# Editing a minibinder against a NUDIX domain-containing protein

The target was a NUDIX domain-containing protein from Halomonas.

Target sequence: MSIHEEEEVKPIPAVAAALVHQDRVLTIRRRNPPNAGMLALPGGRLEPGETLFEAARRELYEETGLTAGPERVLTAIDQLQHDEKGRLLSHYVIVVVSCRWTGGNAMAGDDASEMLWLDERQVREEPDLCASARRVALLLLEPQAIR

Starting binder: SIIFFLETIDVSPELAKELIKKVKELLKNPEKKEEFFKIAKEFQKKLGVSVYENKDYIELSVDASLAEEFLASL

This is the structural model for those sequences.
């Protein structure tokens, strides 16, 4: 039995908030690496004791000023990073939570963060949208079997 | 030698290792490195690969949707 845990990369639970309003998905432009300058869904790590829904609501508010009602888990994504020697550097398990806009309004303060609401065509065609965010946004915006 | 990082989204460990091996090989030769970036930039327009470089490192991001096609193009 080892008393000292070796430093190993552990999966980190995180959420992404997929907020839909009037057939548009909310995205934010990232300022910093990784993927600086790309559009992605709002999101971040779970805090201790926080449920997936609480995390989605919190991250959405922190990054955009909007409040929303989380509705369901859509999917989960494995995001891994390796170095040139094949060593795993990070592993995020990102649970995507669909949300419905309920309030808050960044328009009143002219949000300095880059926020874009993308309709289905824009989701398909926007070159700045991260591939994982595009895939999730399409799940939300394409005609679906009756809910 | 150039430090690079591979980010993958829903890509199998086996395919990720193949990508790392191939890219590492290409980065050793200046002409092949230039061709790698040309291909990666073309795939970036297809929306499932992105590449970033600065003086310290290269970062490559590959989504499952394009991973096999991208590898085959290298």
């Amino acid at each position: 039995m080892s008393i000292h845990e070796e430093e190993e990369v552990k999966p980190i639970p995180a959420v992404a908030a997929a907020l839909v309003h009037q057939d548009r998905v909310l995205t934010i432009r990232r300022r910093n690496p990784p993927n600086a300058g790309m559009l992605a869904l709002p999101g971040g790590r779970l805090e201790p004791g926080e449920t997936l829904f609480e995390a989605a609501r919190r991250e959405l508010y922190e990054e955009t000023g909007l409040t929303a009602g989380p509705e369901r888990v859509l999917t989960a994504i494995d995001q891994l990073q390796h170095d040139e020697k094949g060593r795993l550097l990070s592993h995020y398990v990102i649970v995507v939570v669909s949300c419905r806009w309920t309030g808050g309004n960044a328009m009143a303060g002219d949000d300095a963060s880059e926020m874009l609401w993308l309709d289905e065509r824009q989701v398909r065609e926007e070159p700045d949208l991260c591939a994982s965010a595009r895939r999730v946004a399409l799940l939300l915006l394409e005609p679906q079997a009756i809910r | 030698s150039i430090i690079f990082f591979l980010e993958t989204i829903d890509v199998s460990p086996e395919l990720a290792k193949e990508l790392i091996k191939k890219v590492k090989e290409l980065l050793k030769n200046p002409e092949k490195k230039e061709e790698f970036f040309k291909i990666a930039k073309e795939f970036q327009k297809k929306l499932g690969v992105s590449v970033y470089e600065n003086k310290d490192y290269i970062e490559l991001s590959v989504d499952a949707s394009l991973a096999e096609e991208f590898l085959a193009s290298l």

All structures and binding outcomes were predicted by computation, and none was measured experimentally.

## 1. F5Y

F5Y was predicted to make the binder less potent than the starting design. F5, on the binder's first strand, had rested against target D83 and L89, whereas Y5 lay against Q81. The added hydroxyl may have made the ring a poorer match for the nonpolar L89. The edit was dropped.

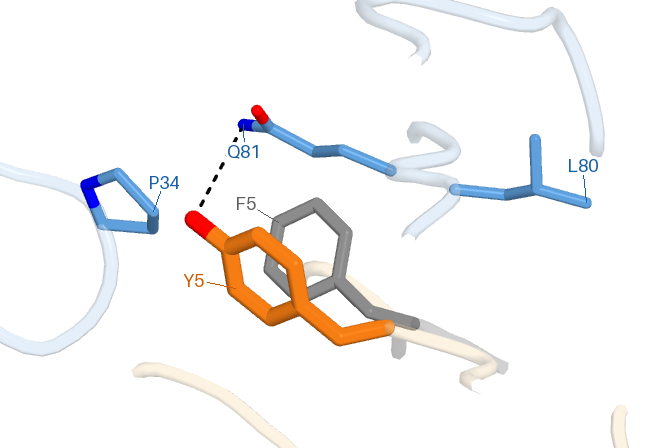
F5Y near target P34, L80 and Q81, with the old side chain overlaid in gray, the new one in orange and target residues in blue. Throughout, dashed lines are the polar contacts of just the one model drawn; the discussion ignores those that don't recur across predictions.

## 2. I20Y

For I20Y, the computed consequence was much worse binding. I20, in the binder's first helix, had sat against target H82 and E84. Y20 met L80 instead, and the pose shifted: binder F4 traded its backbone hydrogen bond with target E84 for one with H82. The larger ring probably could not fit without disturbing the strand pairing. I20 was kept.

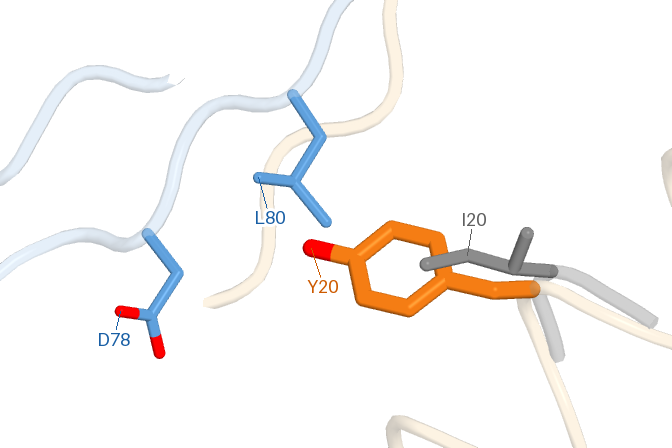
I20Y near target D78 and L80, with the earlier binder overlaid on the new pose.

## 3. E7A/G48F

E7A/G48F produced looser predicted binding than the starting design. On the binder's first strand, E7 had hydrogen-bonded to target Q79, while A7 only grazed L80 and Q81. The loop edit G48F added contact with target R135 and L138, but binder I9 lost Q79. Either the missing polar group or the loss of a flexible glycine could have been responsible, and neither edit was retained.

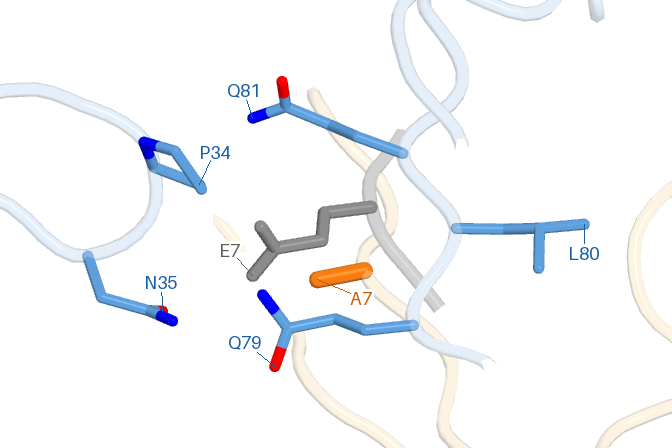
E7A with target P34, N35, Q79, L80 and Q81.

## 4. E7Q/Y52R

E7Q/Y52R stabilized the modelled complex. Q7 stayed against target Q79 but directed its hydrogen bond to N35. On the binder's second strand, Y52 had lacked a steady partner, whereas R52 hydrogen-bonded to the backbone of target A36 and lay along M38.

Both edits made the binder more positive, which may have suited a site bearing several acidic residues. Their contributions could not be separated, and both were carried forward in the best design so far.

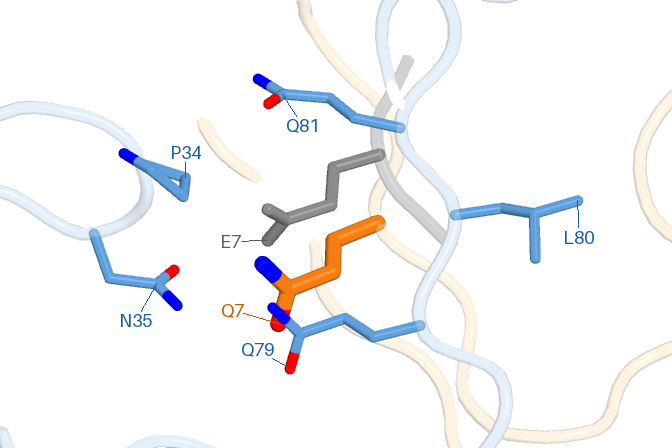
E7Q with target P34, N35, Q79, L80 and Q81.

## 5. S61E

With S61E in place, the binder was expected to bind about as well as the best design so far. S61, on the third strand, had only brushed target A131. The longer E61 settled against it and hydrogen-bonded to its backbone, but binder R52 lost its bond to target A36. The gain and loss may have cancelled, and the edit was not adopted.

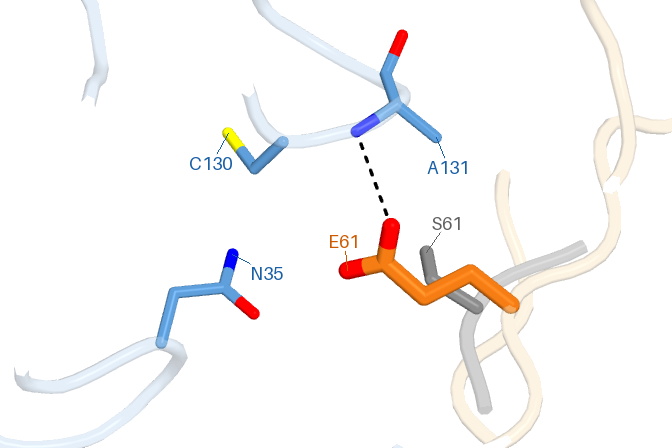
S61E with target N35, C130 and A131.

## 6. E59M

The E59M mutant was predicted to bind about as avidly as the best design so far. E59, also on the third strand, had been in marginal contact with target N35, and M59 was similarly peripheral to P34 and Q81. Binder F4 gained a hydrogen bond to target E84 and binder I9 reached A131, without evident benefit. E59 stayed.

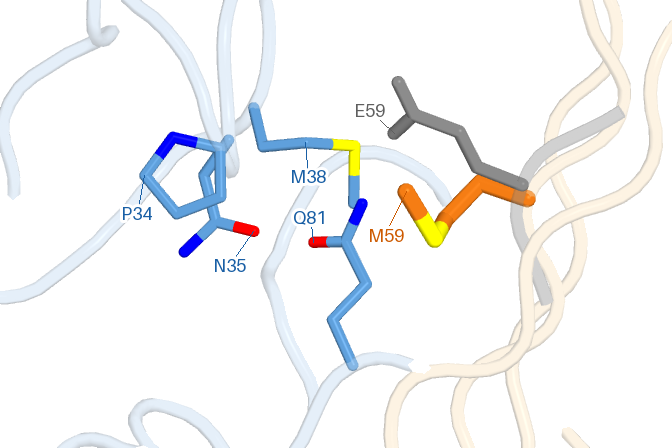
E59M with target P34, N35, M38 and Q81.

## 7. D10Y/R52S

D10Y/R52S was predicted to render the binder far less potent than the best design so far. D10, in the loop after the first strand, had formed a salt bridge with target R135, hydrogen-bonded to the D78 backbone and touched I77. The mutant adopted a different pose, in which Y10 had no lasting target contact and S52 bonded to the backbone of A131 instead of A36. Removing both charged side chains may have cost the binder its anchorage. The pair was discarded.

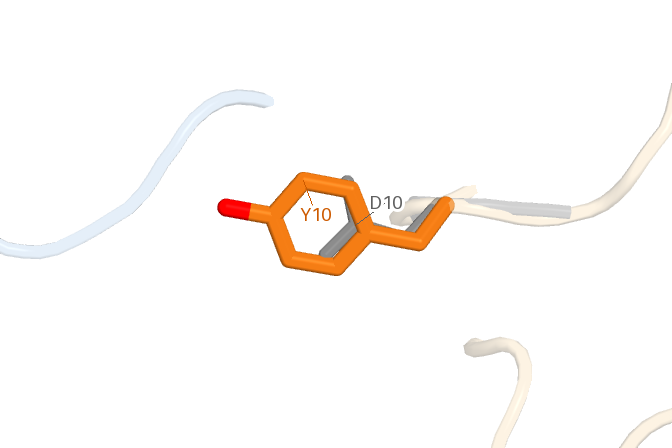
D10Y with the earlier binder overlaid on the new pose and no target residues drawn.

## 8. Q7S/T8Q

Under Q7S/T8Q, predicted binding worsened greatly. Q7 had engaged target N35 and Q79, and T8 had paired backbone to backbone with L80. The mutant could not be placed reliably on the target, so its contacts were unknown. Serine has less reach than glutamine, and replacing the β-branched threonine may have weakened the strand, but neither explanation was tested alone. Both edits were dropped.

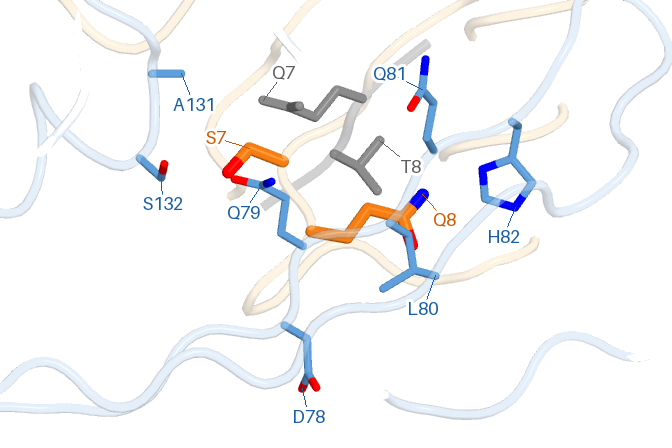
Q7S/T8Q laid onto the earlier pose, with target D78, Q79, L80, Q81, H82, A131 and S132.

## 9. I3P

I3P gave tighter computed binding than the best design so far. Like I3, P3 sat in the loop before the binder's first strand and only skimmed target E84. The changes came elsewhere: the backbone of binder F4 gained a hydrogen bond to E84, and binder E59 gained one to target Q81. Proline restricts backbone motion and may have steadied the entry to the strand. I3P joined E7Q/Y52R in the best design so far.

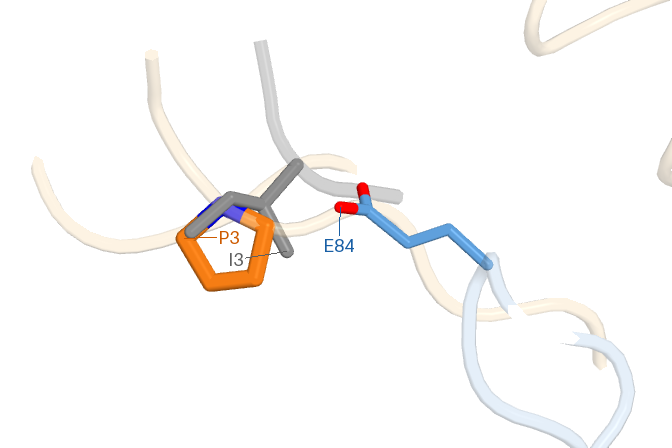
I3P beside target E84.

## 10. N29D/S61E

N29D/S61E left the predicted stability of the complex essentially unchanged. Binder loop position 29 made no persistent target contact with either residue. E61 went beyond serine's light touch, contacting target C130 and hydrogen-bonding to N35 and the A131 backbone. Meanwhile, binder Q7 left target N35 and Q79 for Q81, and binder E59 lost its bond to Q81. Contacts seemed to have been redistributed, and neither edit was kept.

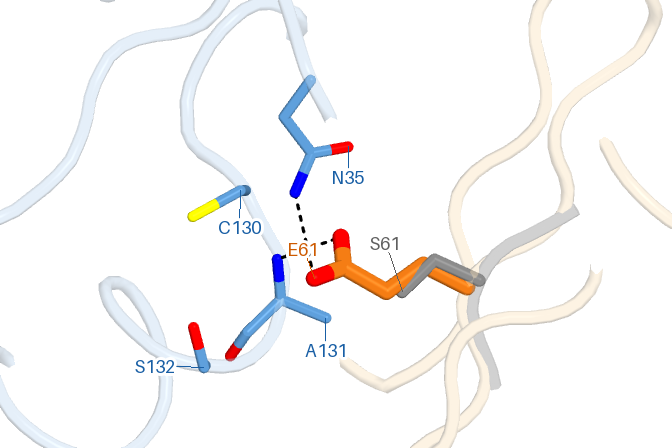
S61E with target N35, C130, A131 and S132.

## 11. L6P/Q44F

Carrying L6P/Q44F, the binder was expected to bind far worse, and the model found no dependable placement for it. L6 had shared backbone hydrogen bonding with target H82, while Q44, in the binder's second helix, had just reached target P127. Proline lacks an amide hydrogen and fits poorly within a paired strand, which made L6P the likelier cause, although Q44F could not be excluded. The mutant was set aside.

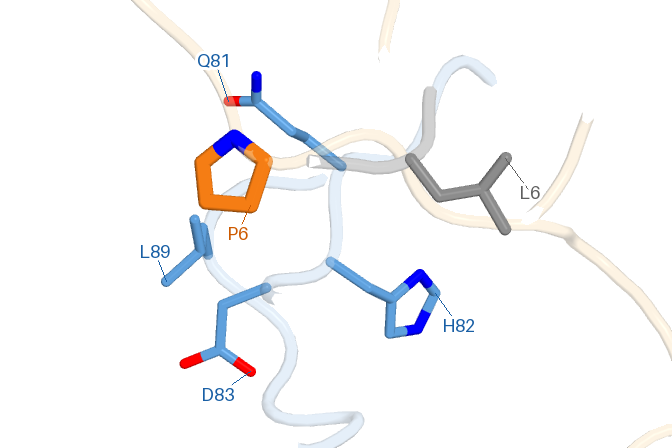
L6P laid onto the earlier pose, with target Q81, H82, D83 and L89.

## 12. S61E

The S61E mutant, now made in the presence of P3, was modelled to bind much as the best design so far did. E61 again contacted target C130 and bonded to the A131 backbone. Binder Q7 moved from target Q79 toward P34 and Q81, and binder E59 switched its hydrogen bond from Q81 to the N35 backbone. Glutamate's extra reach apparently came at its neighbours' expense, and S61 remained.

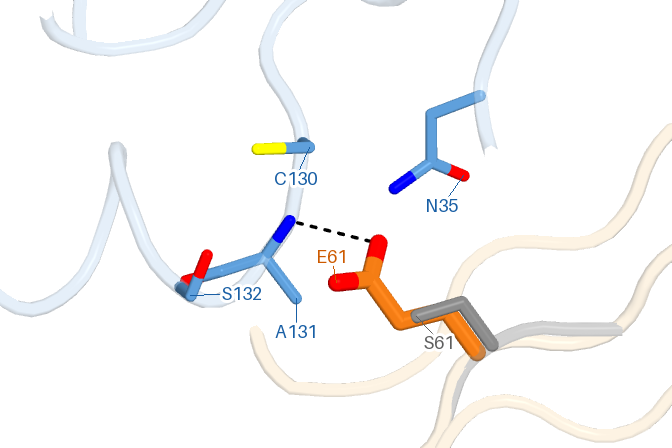
S61E with target N35, C130, A131 and S132.

## 13. E59M

E59M was predicted to leave the binder about as potent as the best design so far. This time E59 had a hydrogen bond to lose, to target Q81, which M59 merely grazed. Binder Q7 also lost its bond to target N35. The similar outcome suggested that these polar contacts contributed little. The edit was not carried forward.

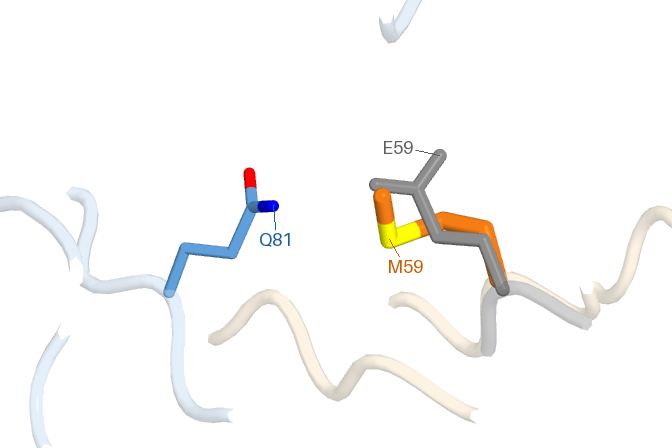
E59M beside target Q81.

## 14. S50N/R52Y

For S50N/R52Y, the prediction was improved binding. Both positions lay on the binder's second strand. S50 had made no stable target contact, but the longer N50 hydrogen-bonded to target R134. R52 had by now been touching only M38, whereas Y52 lay against both G37 and M38 and bonded to the G37 backbone. Binder F5, I20 and K24 gained contact with target Q81, G86 and K85, respectively, while a few other contacts lapsed.

Tyrosine had been idle at position 52 in the starting design, so its role evidently depended on the surrounding residues. Neither edit could be credited alone, and the pair became part of the best design so far.

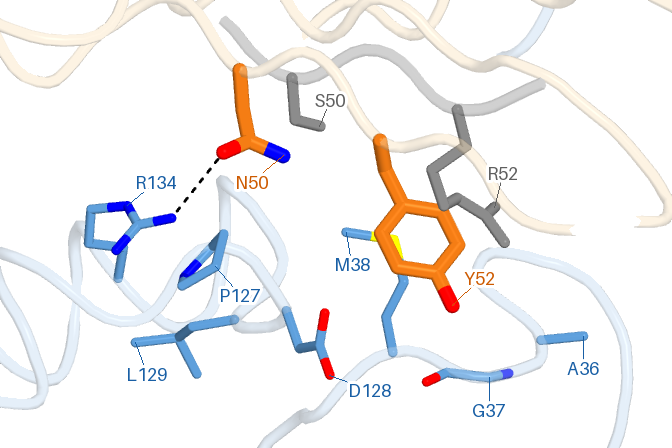
S50N/R52Y with target A36, G37, M38, P127, D128, L129 and R134.

## 15. L47M/D63G

L47M/D63G led to much looser predicted binding than the best design so far. In a binder loop, M47 preserved leucine's contact with target R124 and added R134. On the third strand, however, G63 lost the salt bridge that D63 had made with target R135. Binder I20 and K24 also lost their contacts with target G86 and K85. The missing charge, together with glycine's low strand propensity, was the more plausible cause. Both edits were dropped.

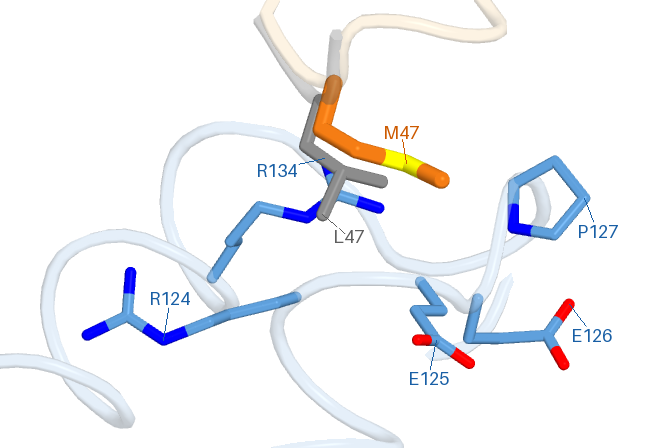
L47M near target R124, E125, E126, P127 and R134, with the earlier binder overlaid on the new pose.

## 16. K24M

K24M destabilized the computed complex. K24, in the binder's first helix, had lain against target K85 and hydrogen-bonded to its backbone. M24 rested on E84 and could not donate such a bond. Binder I20 lost target G86, and the more distant bond from binder N50 to target R134 disappeared. Lysine's amino group probably helped to secure this target loop, and K24 was retained.

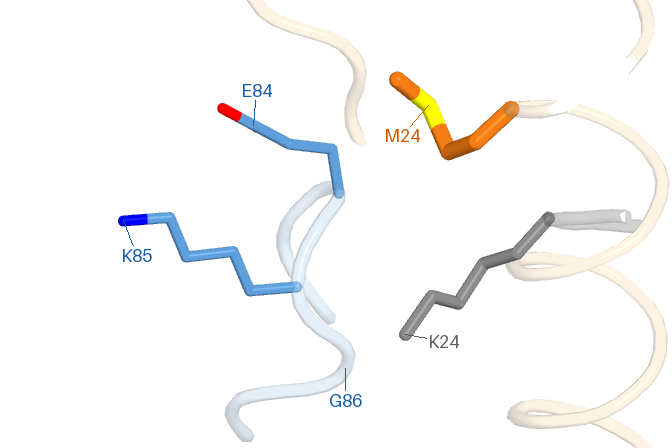
K24M with target E84, K85 and G86.

## 17. F4H/K24R

With F4H/K24R, the binder was predicted to bind far worse than the best design so far. H4 kept the first strand's backbone pairing with target E84 but exchanged phenylalanine's packing for a hydrogen bond to that residue. R24 touched target E84 and K85 without bonding to the K85 backbone, and binder N50 again lost its bond to target R134. Preserving the positive charge at position 24 did not suffice in this pair, though the loss could not be assigned to either edit. Neither was kept.

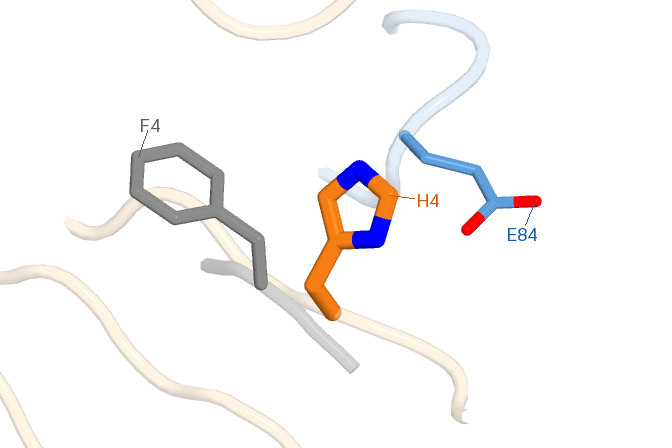
F4H beside target E84.

## 18. D10Y

The D10Y mutant was expected to bind far less avidly than the best design so far. Y10 maintained backbone pairing with target D78, bonded to the A76 backbone and spread across A76, I77, D78 and R135. It could not replace the salt bridge from D10 to R135, however, and binder K24 and N50 lost contacts with target K85 and R134.

As a single edit, D10Y showed that aspartate was favored here despite the like charge of nearby target D78. Charge pairing with R135 probably mattered more than broad contact. D10 stayed.

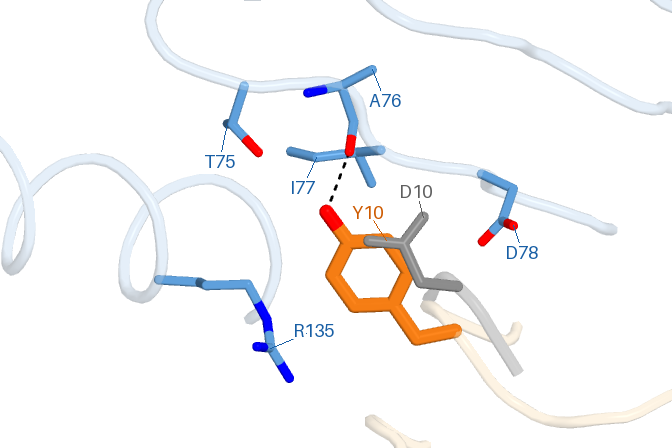
D10Y with target T75, A76, I77, D78 and R135.

## 19. L6Y

L6Y was predicted to make the binder less potent than the best design so far. Y6 retained the first strand's backbone bond to target H82 and added side-chain contact with H82, D83 and E84, while binder I20 lost target G86. The ring may have crowded the space between the binder's helix and the target loop, although the contacts did not fully explain the result. L6 was kept.

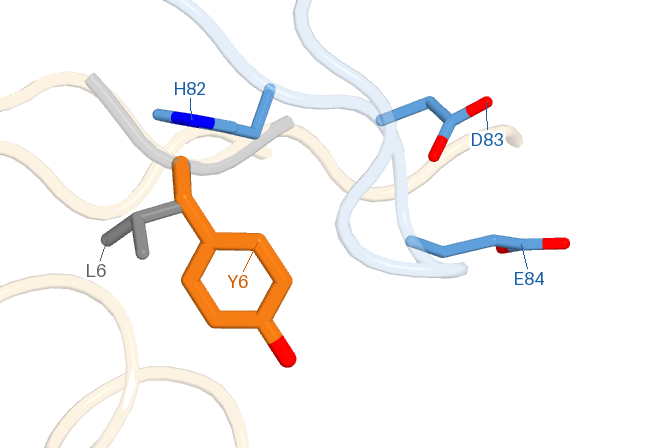
L6Y with target H82, D83 and E84.

## The final design and what the predictions favor

The best design overall came from mutant 14. It differed from the start by I3P/E7Q/S50N, since position 52 had returned to tyrosine. It was predicted to bind far better than the starting design, and its interface was modelled with confidence.

Final binder: SIPFFLQTIDVSPELAKELIKKVKELLKNPEKKEEFFKIAKEFQKKLGVNVYENKDYIELSVDASLAEEFLASL

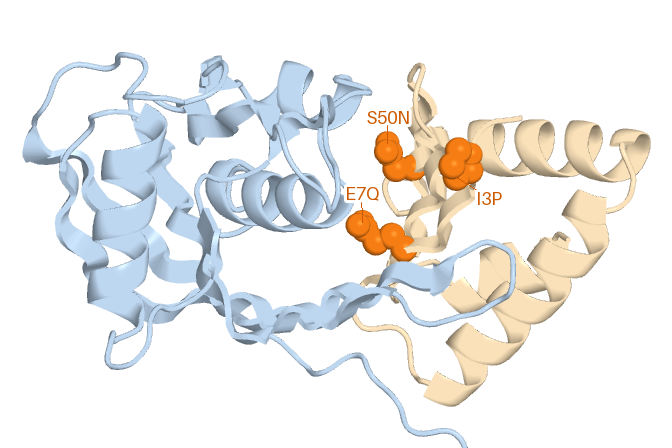
The final complex, with the target in pale blue, the binder in pale orange and side chains that differ from the start as orange spheres.

The predictions favored a binder that paired its backbone with the target's edge, joining binder F4, L6, T8 and D10 to target E84, H82, L80 and D78. Along this stretch they favored proline just before the strand, phenylalanine at position 5 near target L89, and leucine at 6. Binder D10 and D63 supplied carboxylates to target R135, and every mutant lacking either had much weaker predicted binding.

Beside the target's H82–G86 segment, the models preferred isoleucine at binder position 20 and lysine at 24. Binder Q7, N50 and Y52 offered uncharged hydrogen-bonding groups to target N35, R134 and the G37 backbone, although each was introduced only with a second edit. Binder positions 59 and 61 tolerated the alternatives tried.

The predictions argued against tyrosine at binder positions 5, 6, 10 and 20 and, less directly, against proline inside the paired strand. Added contacts did not generally make a better design, and the favored edits left both the strand pairing and the salt bridges to target R135 intact.